Biochemist: The target is a MarR family transcriptional regulator from Methanomicrobiales: MYDLVSFVGRGGVRRRVIKGLIKPNSPTDLAKQLDIERSTVSRVILELAEKGLVECLTPDSRMGRYYRTTEIGRKVIDVIEGKGE

The starting nanobody, numbered sequentially along its chain, is: QVQLVESGGGLVQAGGSLRLSCAASGYISNVAVYGWFRQAPGKEREGVAAMIVEDGTELYADSVKGRFTISRDKGKNTVYLQMDSLKPEDTATYYCAARVRLSSGRLEYQWGQGTQVTVSS

Here is the predicted structure of the unmutated complex.
Amino acid sequence: MYDLVSFVGRGGVRRRVIKGLIKPNSPTDLAKQLDIERSTVSRVILELAEKGLVECLTPDSRMGRYYRTTEIGRKVIDVIEGKGE
Amino acid sequence: QVQLVESGGGLVQAGGSLRLSCAASGYISNVAVYGWFRQAPGKEREGVAAMIVEDGTELYADSVKGRFTISRDKGKNTVYLQMDSLKPEDTATYYCAARVRLSSGRLEYQWGQGTQVTVSS
């Protein structure tokens, strides 16, 4: 938890991406919504997924990838946003 | 812990329509995604449609966009695939699938037995 808060908190793009996946979303639509290059958003999603902060809802699918922030990811957001205080 | 039973497959002429049904039972409150997959002989299984349960978002493979529609009847715990403008290349065994959240927090696939769709020219 503590290491994850630091990891997300150090990156402005990481913070925006993890918050943008609280509701299910695609990398393409998220990139448009955030006005960030799609390749950048995709790399950040992979980093977050590796840490267990987001998850792919549609792996092994030719329908495109759809992601959502995990329960752990939402807890990290809550700490960063100061909701515990 | 989720059971899926497909029905509605059959033989149909090119240009025709079929509606597949998938009755879901068991511990369905944990289903995050319903999906339809297909597999033709000698080919890999491929996803054709999915529905994100949380918000109802529908996803489609490019090969079926505009022709196939996924829908769900919450009251009957049934997921449908409406297939219009069918082509011979849509011939395959069609599988209903669910991604179910386990107590560990991980998502696991549950699969139906499959129903055959054959599209003749």

Structural biologist: All structures and binding effects here are computed, not measured.

Biochemist: How would L107G, in the binder's CDR3, change the interaction with the target?

Structural biologist: It is predicted to change little, so the starting design remains our reference. L107 only grazes target E55, C56 and L57, and glycine makes no lasting contact. Elsewhere, gains and losses may offset each other: binder T57 gains a hydrogen bond to target Y66, while binder R101 loses its salt bridge to target E55.

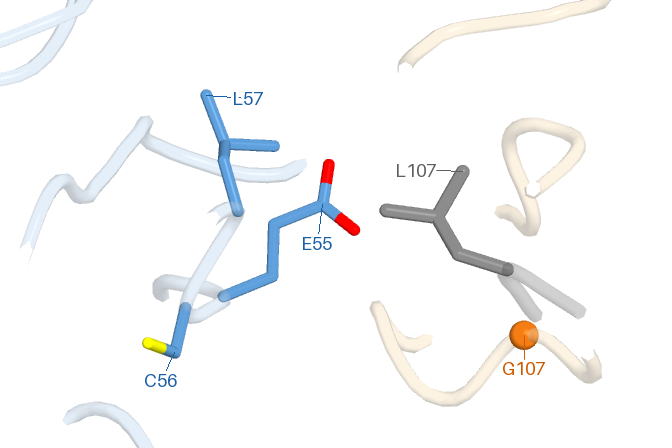
L107G beside target E55, C56 and L57, with the old side chain gray, the new residue orange and target residues blue. Each close-up shows one of several predicted models, with close polar atoms joined by dashes; the text counts only contacts that most of the models share.

Biochemist: Describe how the R99F variant binds compared with the reference.

Structural biologist: More weakly, by prediction. R99, in CDR3, donates a hydrogen bond to the backbone of target C56 and rests against target P59. Phenylalanine cannot supply that bond, a possible cause, though the variant has no reliable placement to inspect.

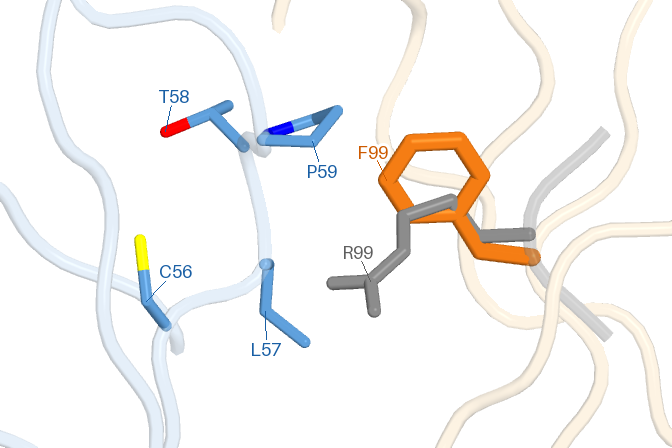
R99F with target C56, L57, T58 and P59.

Biochemist: With R99M, is binding tightened or loosened?

Structural biologist: Loosened, going by the prediction. Methionine is long and flexible like arginine, but lacks its charge and hydrogen-bond donors. The binding mode is uncertain, so I can only infer that reach alone is insufficient.

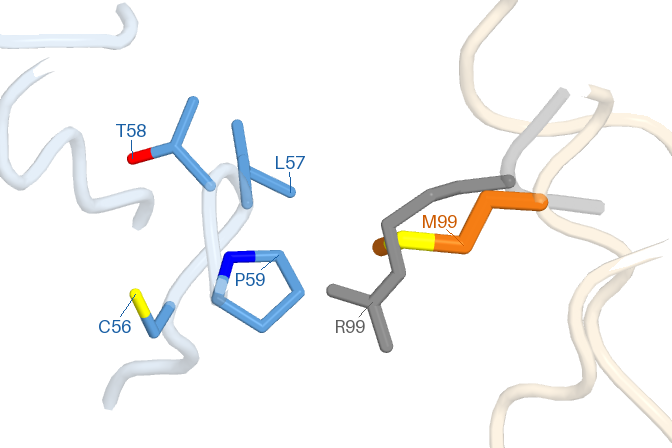
R99M with target C56, L57, T58 and P59.

Biochemist: Is D55H, in CDR2, worth pursuing for binding?

Structural biologist: No, it is predicted to bind far worse. D55 only brushes target P24, and the histidine variant finds no convincing position on the target. So light a contact doesn't explain so large a loss.

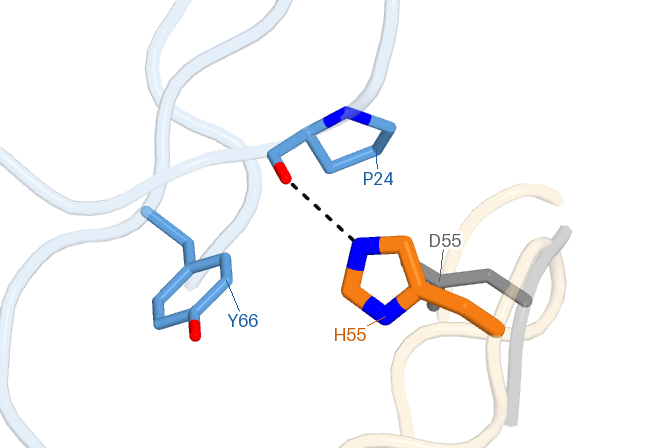
D55H with target P24 and Y66.

Biochemist: Should V33I, R99W and Y109H together keep, gain or lose binding?

Structural biologist: They are expected to lose a great deal. In the reference, binder V33 leans on target L57, and binder Y109 skims target P59 and D60. Tryptophan also replaces the arginine that bonds to the target backbone. The variant's geometry is uncertain, and no single mutation can be blamed.

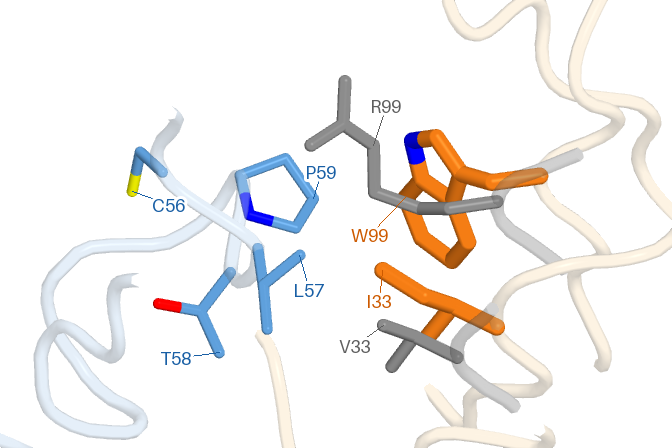
R99W and V33I with target C56, L57, T58 and P59.

Biochemist: Does binding rise after D55N?

Structural biologist: Yes, predicted binding rises, and this becomes the reference. Asparagine brushes target P24 just as aspartate does, while binder L107 settles against target L57. Removing the charge while keeping the shape may suit a spot beside nonpolar proline. Histidine also removes the charge, but is perhaps too bulky.

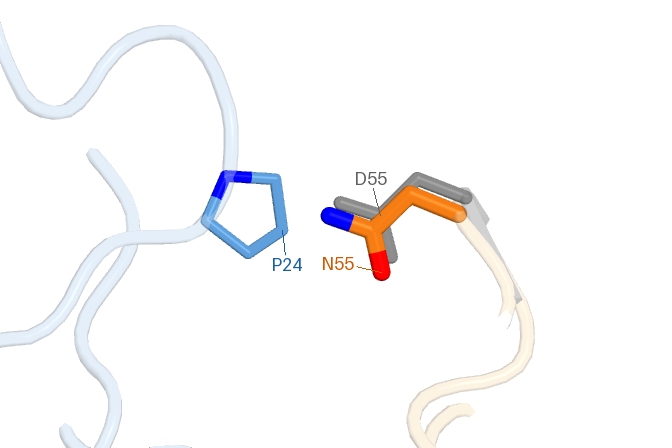
D55N with target P24.

Biochemist: With N55 carried forward, how would I52L change the interaction?

Structural biologist: It would weaken it, the prediction says. Both isomers contact target P24, L57 and Y66 from CDR2. However, binder R99 loses its hydrogen bond, which in this reference goes to the backbone of target L57, and binder L107 slips off that residue. Different branching may shift the fit.

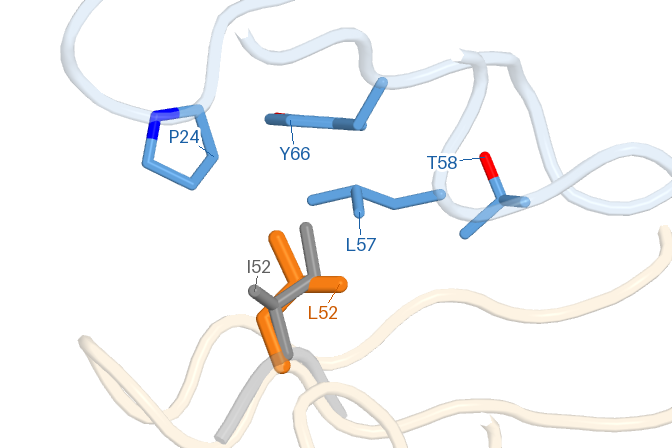
I52L with target P24, L57, T58 and Y66.

Biochemist: How does a variant with A50S, T57N and Y109L compare with the reference?

Structural biologist: Its computed binding is far weaker. Binder S50 keeps alanine's contact with target M63, binder N57 stays on target Y66 and adds a hydrogen bond, and binder L109 closes on target P59. Those contacts don't explain the loss. Burying more polar groups at 50 and 57 may be costly, but the trial isolates nothing.

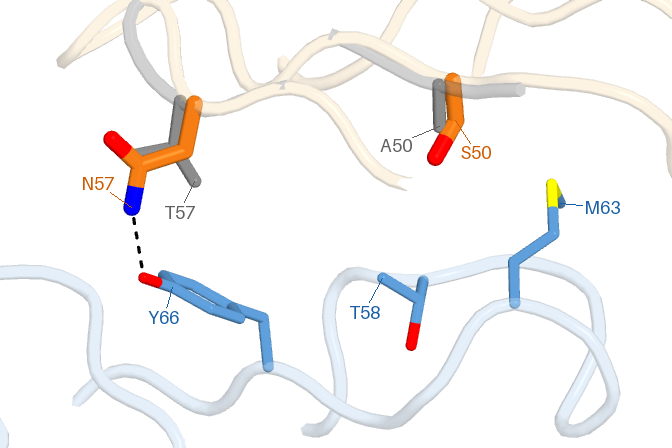
A50S and T57N with target T58, M63 and Y66.

Biochemist: With R99N, R101K and L107I, is binding tightened or loosened?

Structural biologist: Greatly loosened, as modelled. The original CDR3 residues engage target E55, L57 and P59. Asparagine has less reach than arginine, and lysine keeps the charge but offers fewer hydrogen-bonding options. Without a dependable structure, these remain guesses at the cause.

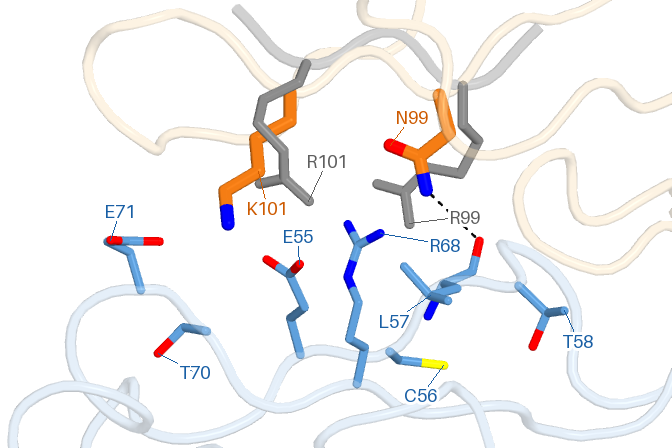
R101K and R99N with target residues including E55, C56, L57 and R68.

Biochemist: Is the combination of I28T, E58T and S103R worth pursuing?

Structural biologist: Not for binding, which is predicted to stay about the same, so the reference stands. None of these binder positions, one in each CDR, touches the target consistently before or after. Binder L107 leaves target L57 without evident cost.

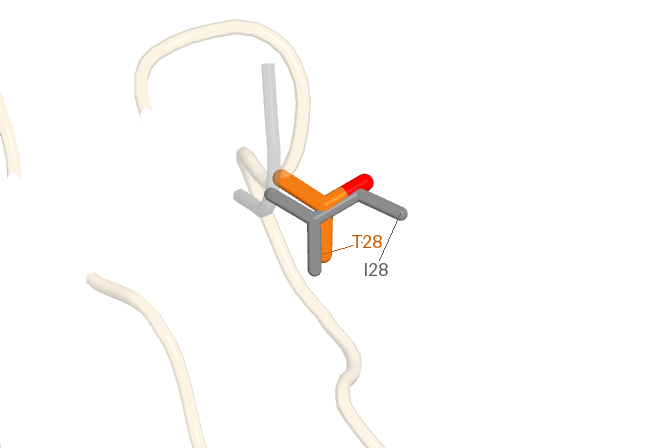
I28T, with no target residue near enough to draw.

Biochemist: Would you expect V33I, I52T and R101N to keep, gain or lose binding?

Structural biologist: A large loss is predicted. Binder V33 and I52 normally cover target L57, and binder R101 pairs with target E55. Shrinking the hydrophobic surface while removing that charge could hurt twice, though the variant cannot be placed with confidence.

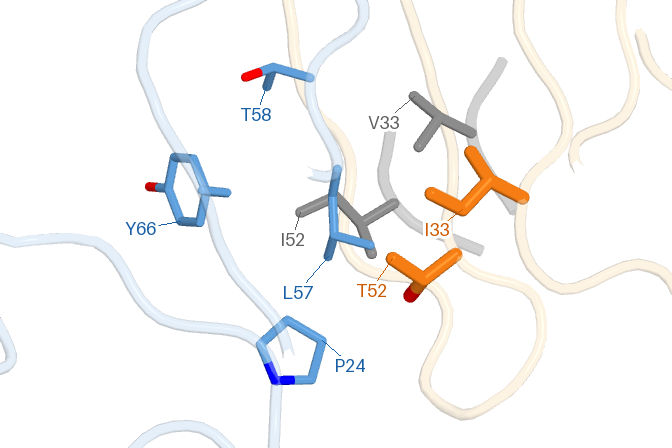
I52T and V33I with target P24, L57, T58 and Y66.

Biochemist: Does binding rise after R99F, now that N55 is present?

Structural biologist: No, computed binding falls again. Phenylalanine lies against target L57, but arginine's backbone hydrogen bond and its contact with target P59 are gone, and binder L107 leaves target L57. A nonpolar contact apparently cannot replace what arginine provides.

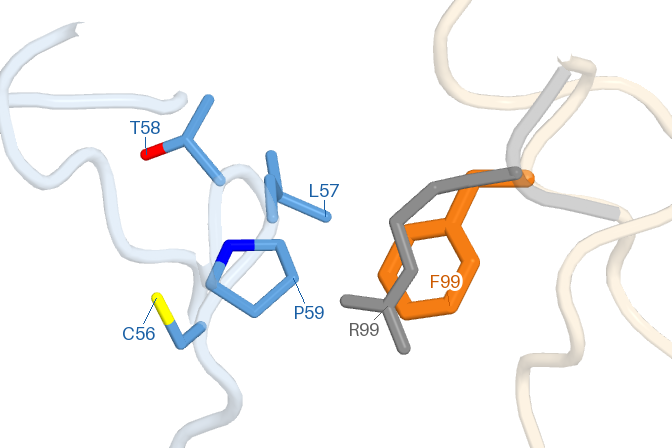
R99F with target C56, L57, T58 and P59.

Biochemist: How would E54D, R101S and L107F change the interaction?

Structural biologist: They are predicted to weaken it. Binder D54 retains glutamate's contact with target P24 and salt bridge to target R68. Binder S101 hydrogen-bonds to R68 instead of pairing with target E55, which binder F107 merely grazes. Binder R99 takes over the E55 bridge but gives up its backbone bond, perhaps a poor exchange.

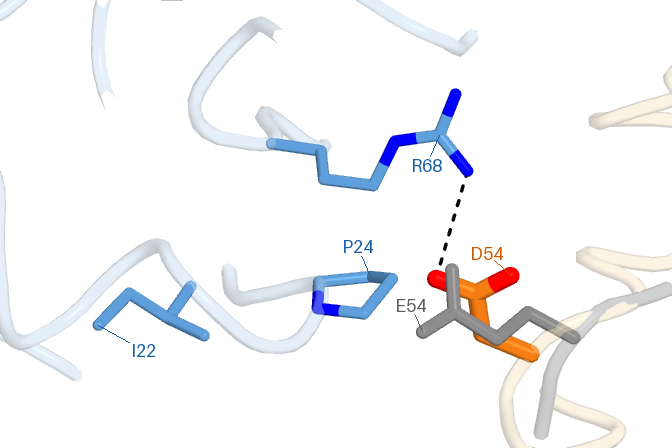
E54D with target I22, P24 and R68.

Biochemist: Describe how R101N alone binds compared with the reference.

Structural biologist: It is expected to bind more weakly. Binder R101 bridges to target E55 but sits near the like-charged target R68. Asparagine replaces that repulsion with a hydrogen bond, yet forfeits the bridge, and binder E54 loses its own bridge to R68. The charge pairs seem to matter more.

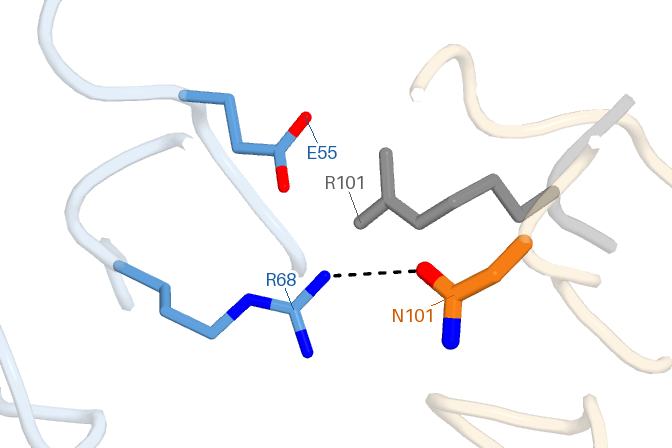
R101N with target E55 and R68.

Biochemist: With L59M, in CDR2, is binding tightened or loosened?

Structural biologist: Loosened, in the prediction. Leucine rests on target Y66, while methionine also reaches target T58, M63 and G64. Meanwhile, target L57 loses its hydrogen bond from binder R99 and its contact with binder L107. The wider reach may come at CDR3's expense.

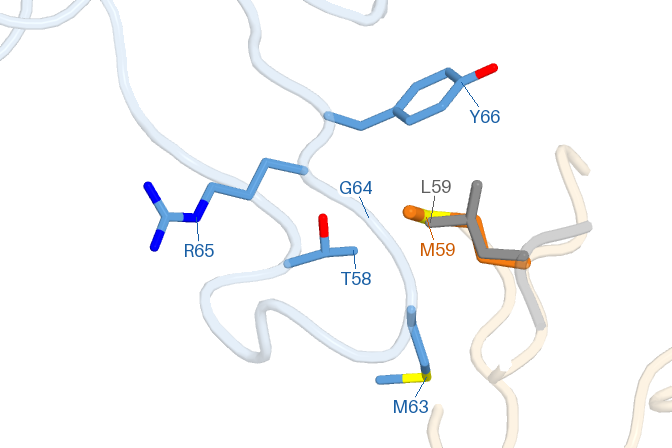
L59M with target T58, M63, G64, R65 and Y66.

Biochemist: Is a variant with E54I, N55W and R99W worth pursuing?

Structural biologist: No, its predicted binding is much worse. It removes the acid that pairs with target R68, puts a large ring near target P24 and replaces the backbone-binding arginine. Any of these could contribute, and no trustworthy arrangement emerges.

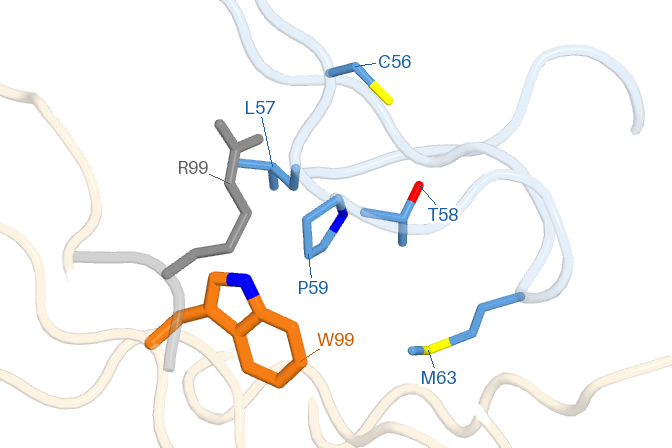
R99W with target C56, L57, T58, P59 and M63.

Biochemist: Are I28T, A50L and T57I expected to keep, gain or lose binding?

Structural biologist: A large gain is predicted, and all three join the reference. Binder L50 extends alanine's contact with target M63 to target T58, while binder I57 replaces threonine against target Y66. Binder N55 now hydrogen-bonds to the backbone of target P24, and framework A61 meets target M63, although framework E46 loses its salt bridge to target R62. Binder position 28 stays clear of the target, so better hydrophobic burial in CDR2 is the likely explanation, but no mutation is isolated.

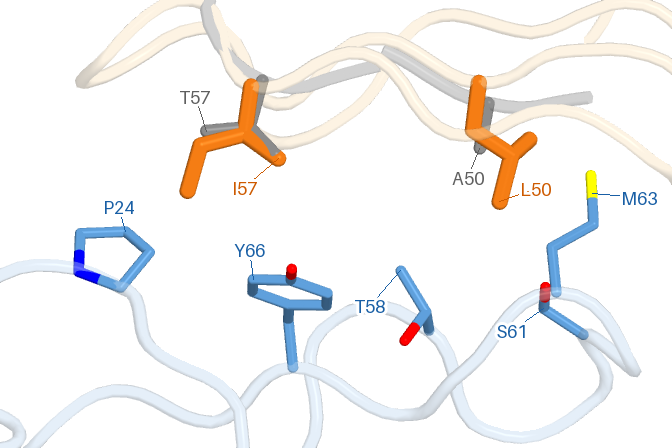
A50L and T57I with target P24, T58, S61, M63 and Y66.

Biochemist: From that reference, does binding rise after I52V?

Structural biologist: No, it is predicted to fall. Isoleucine spans target P24, L57 and Y66, whereas valine, one carbon smaller, reaches only P24. It probably leaves this patch underfilled.

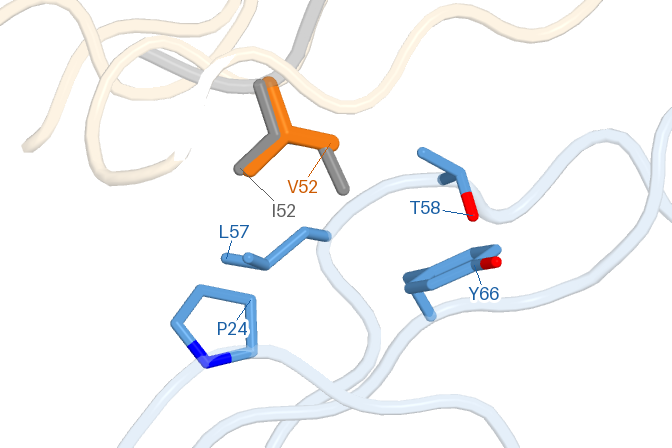
I52V with target P24, L57, T58 and Y66.

Biochemist: Which design is best overall?

Structural biologist: The one carrying I28T, A50L, D55N and T57I. It is predicted to bind far better than the start, with moderate confidence in its interface.

Its sequence is: QVQLVESGGGLVQAGGSLRLSCAASGYTSNVAVYGWFRQAPGKEREGVALMIVENGIELYADSVKGRFTISRDKGKNTVYLQMDSLKPEDTATYYCAARVRLSSGRLEYQWGQGTQVTVSS

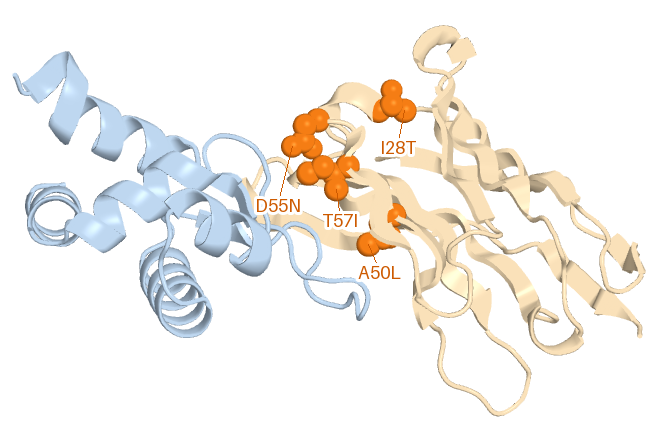
The final complex, with the target pale blue, the binder pale orange and the mutated side chains as orange spheres.

Biochemist: What does this target want from a binder?

Structural biologist: The predictions favor a closely fitted aliphatic surface: binder V33, L50, I52, I57 and L59 over target P24, L57, T58, M63 and Y66. Around it, they favor an acid at binder 54 for target K23 and R68, a small neutral amide at 55 for the backbone of target P24, and arginine at 101 for target E55. They also prefer arginine at binder 99, beside target P59, although its backbone hydrogen bond is absent from the final design.

They argue against nonpolar replacements at 99, rings at 55, even conservative swaps at 52 and 59 and, less certainly, more polar residues at 50 and 57. Extra contacts at one position do not ensure better predicted binding when others are lost elsewhere.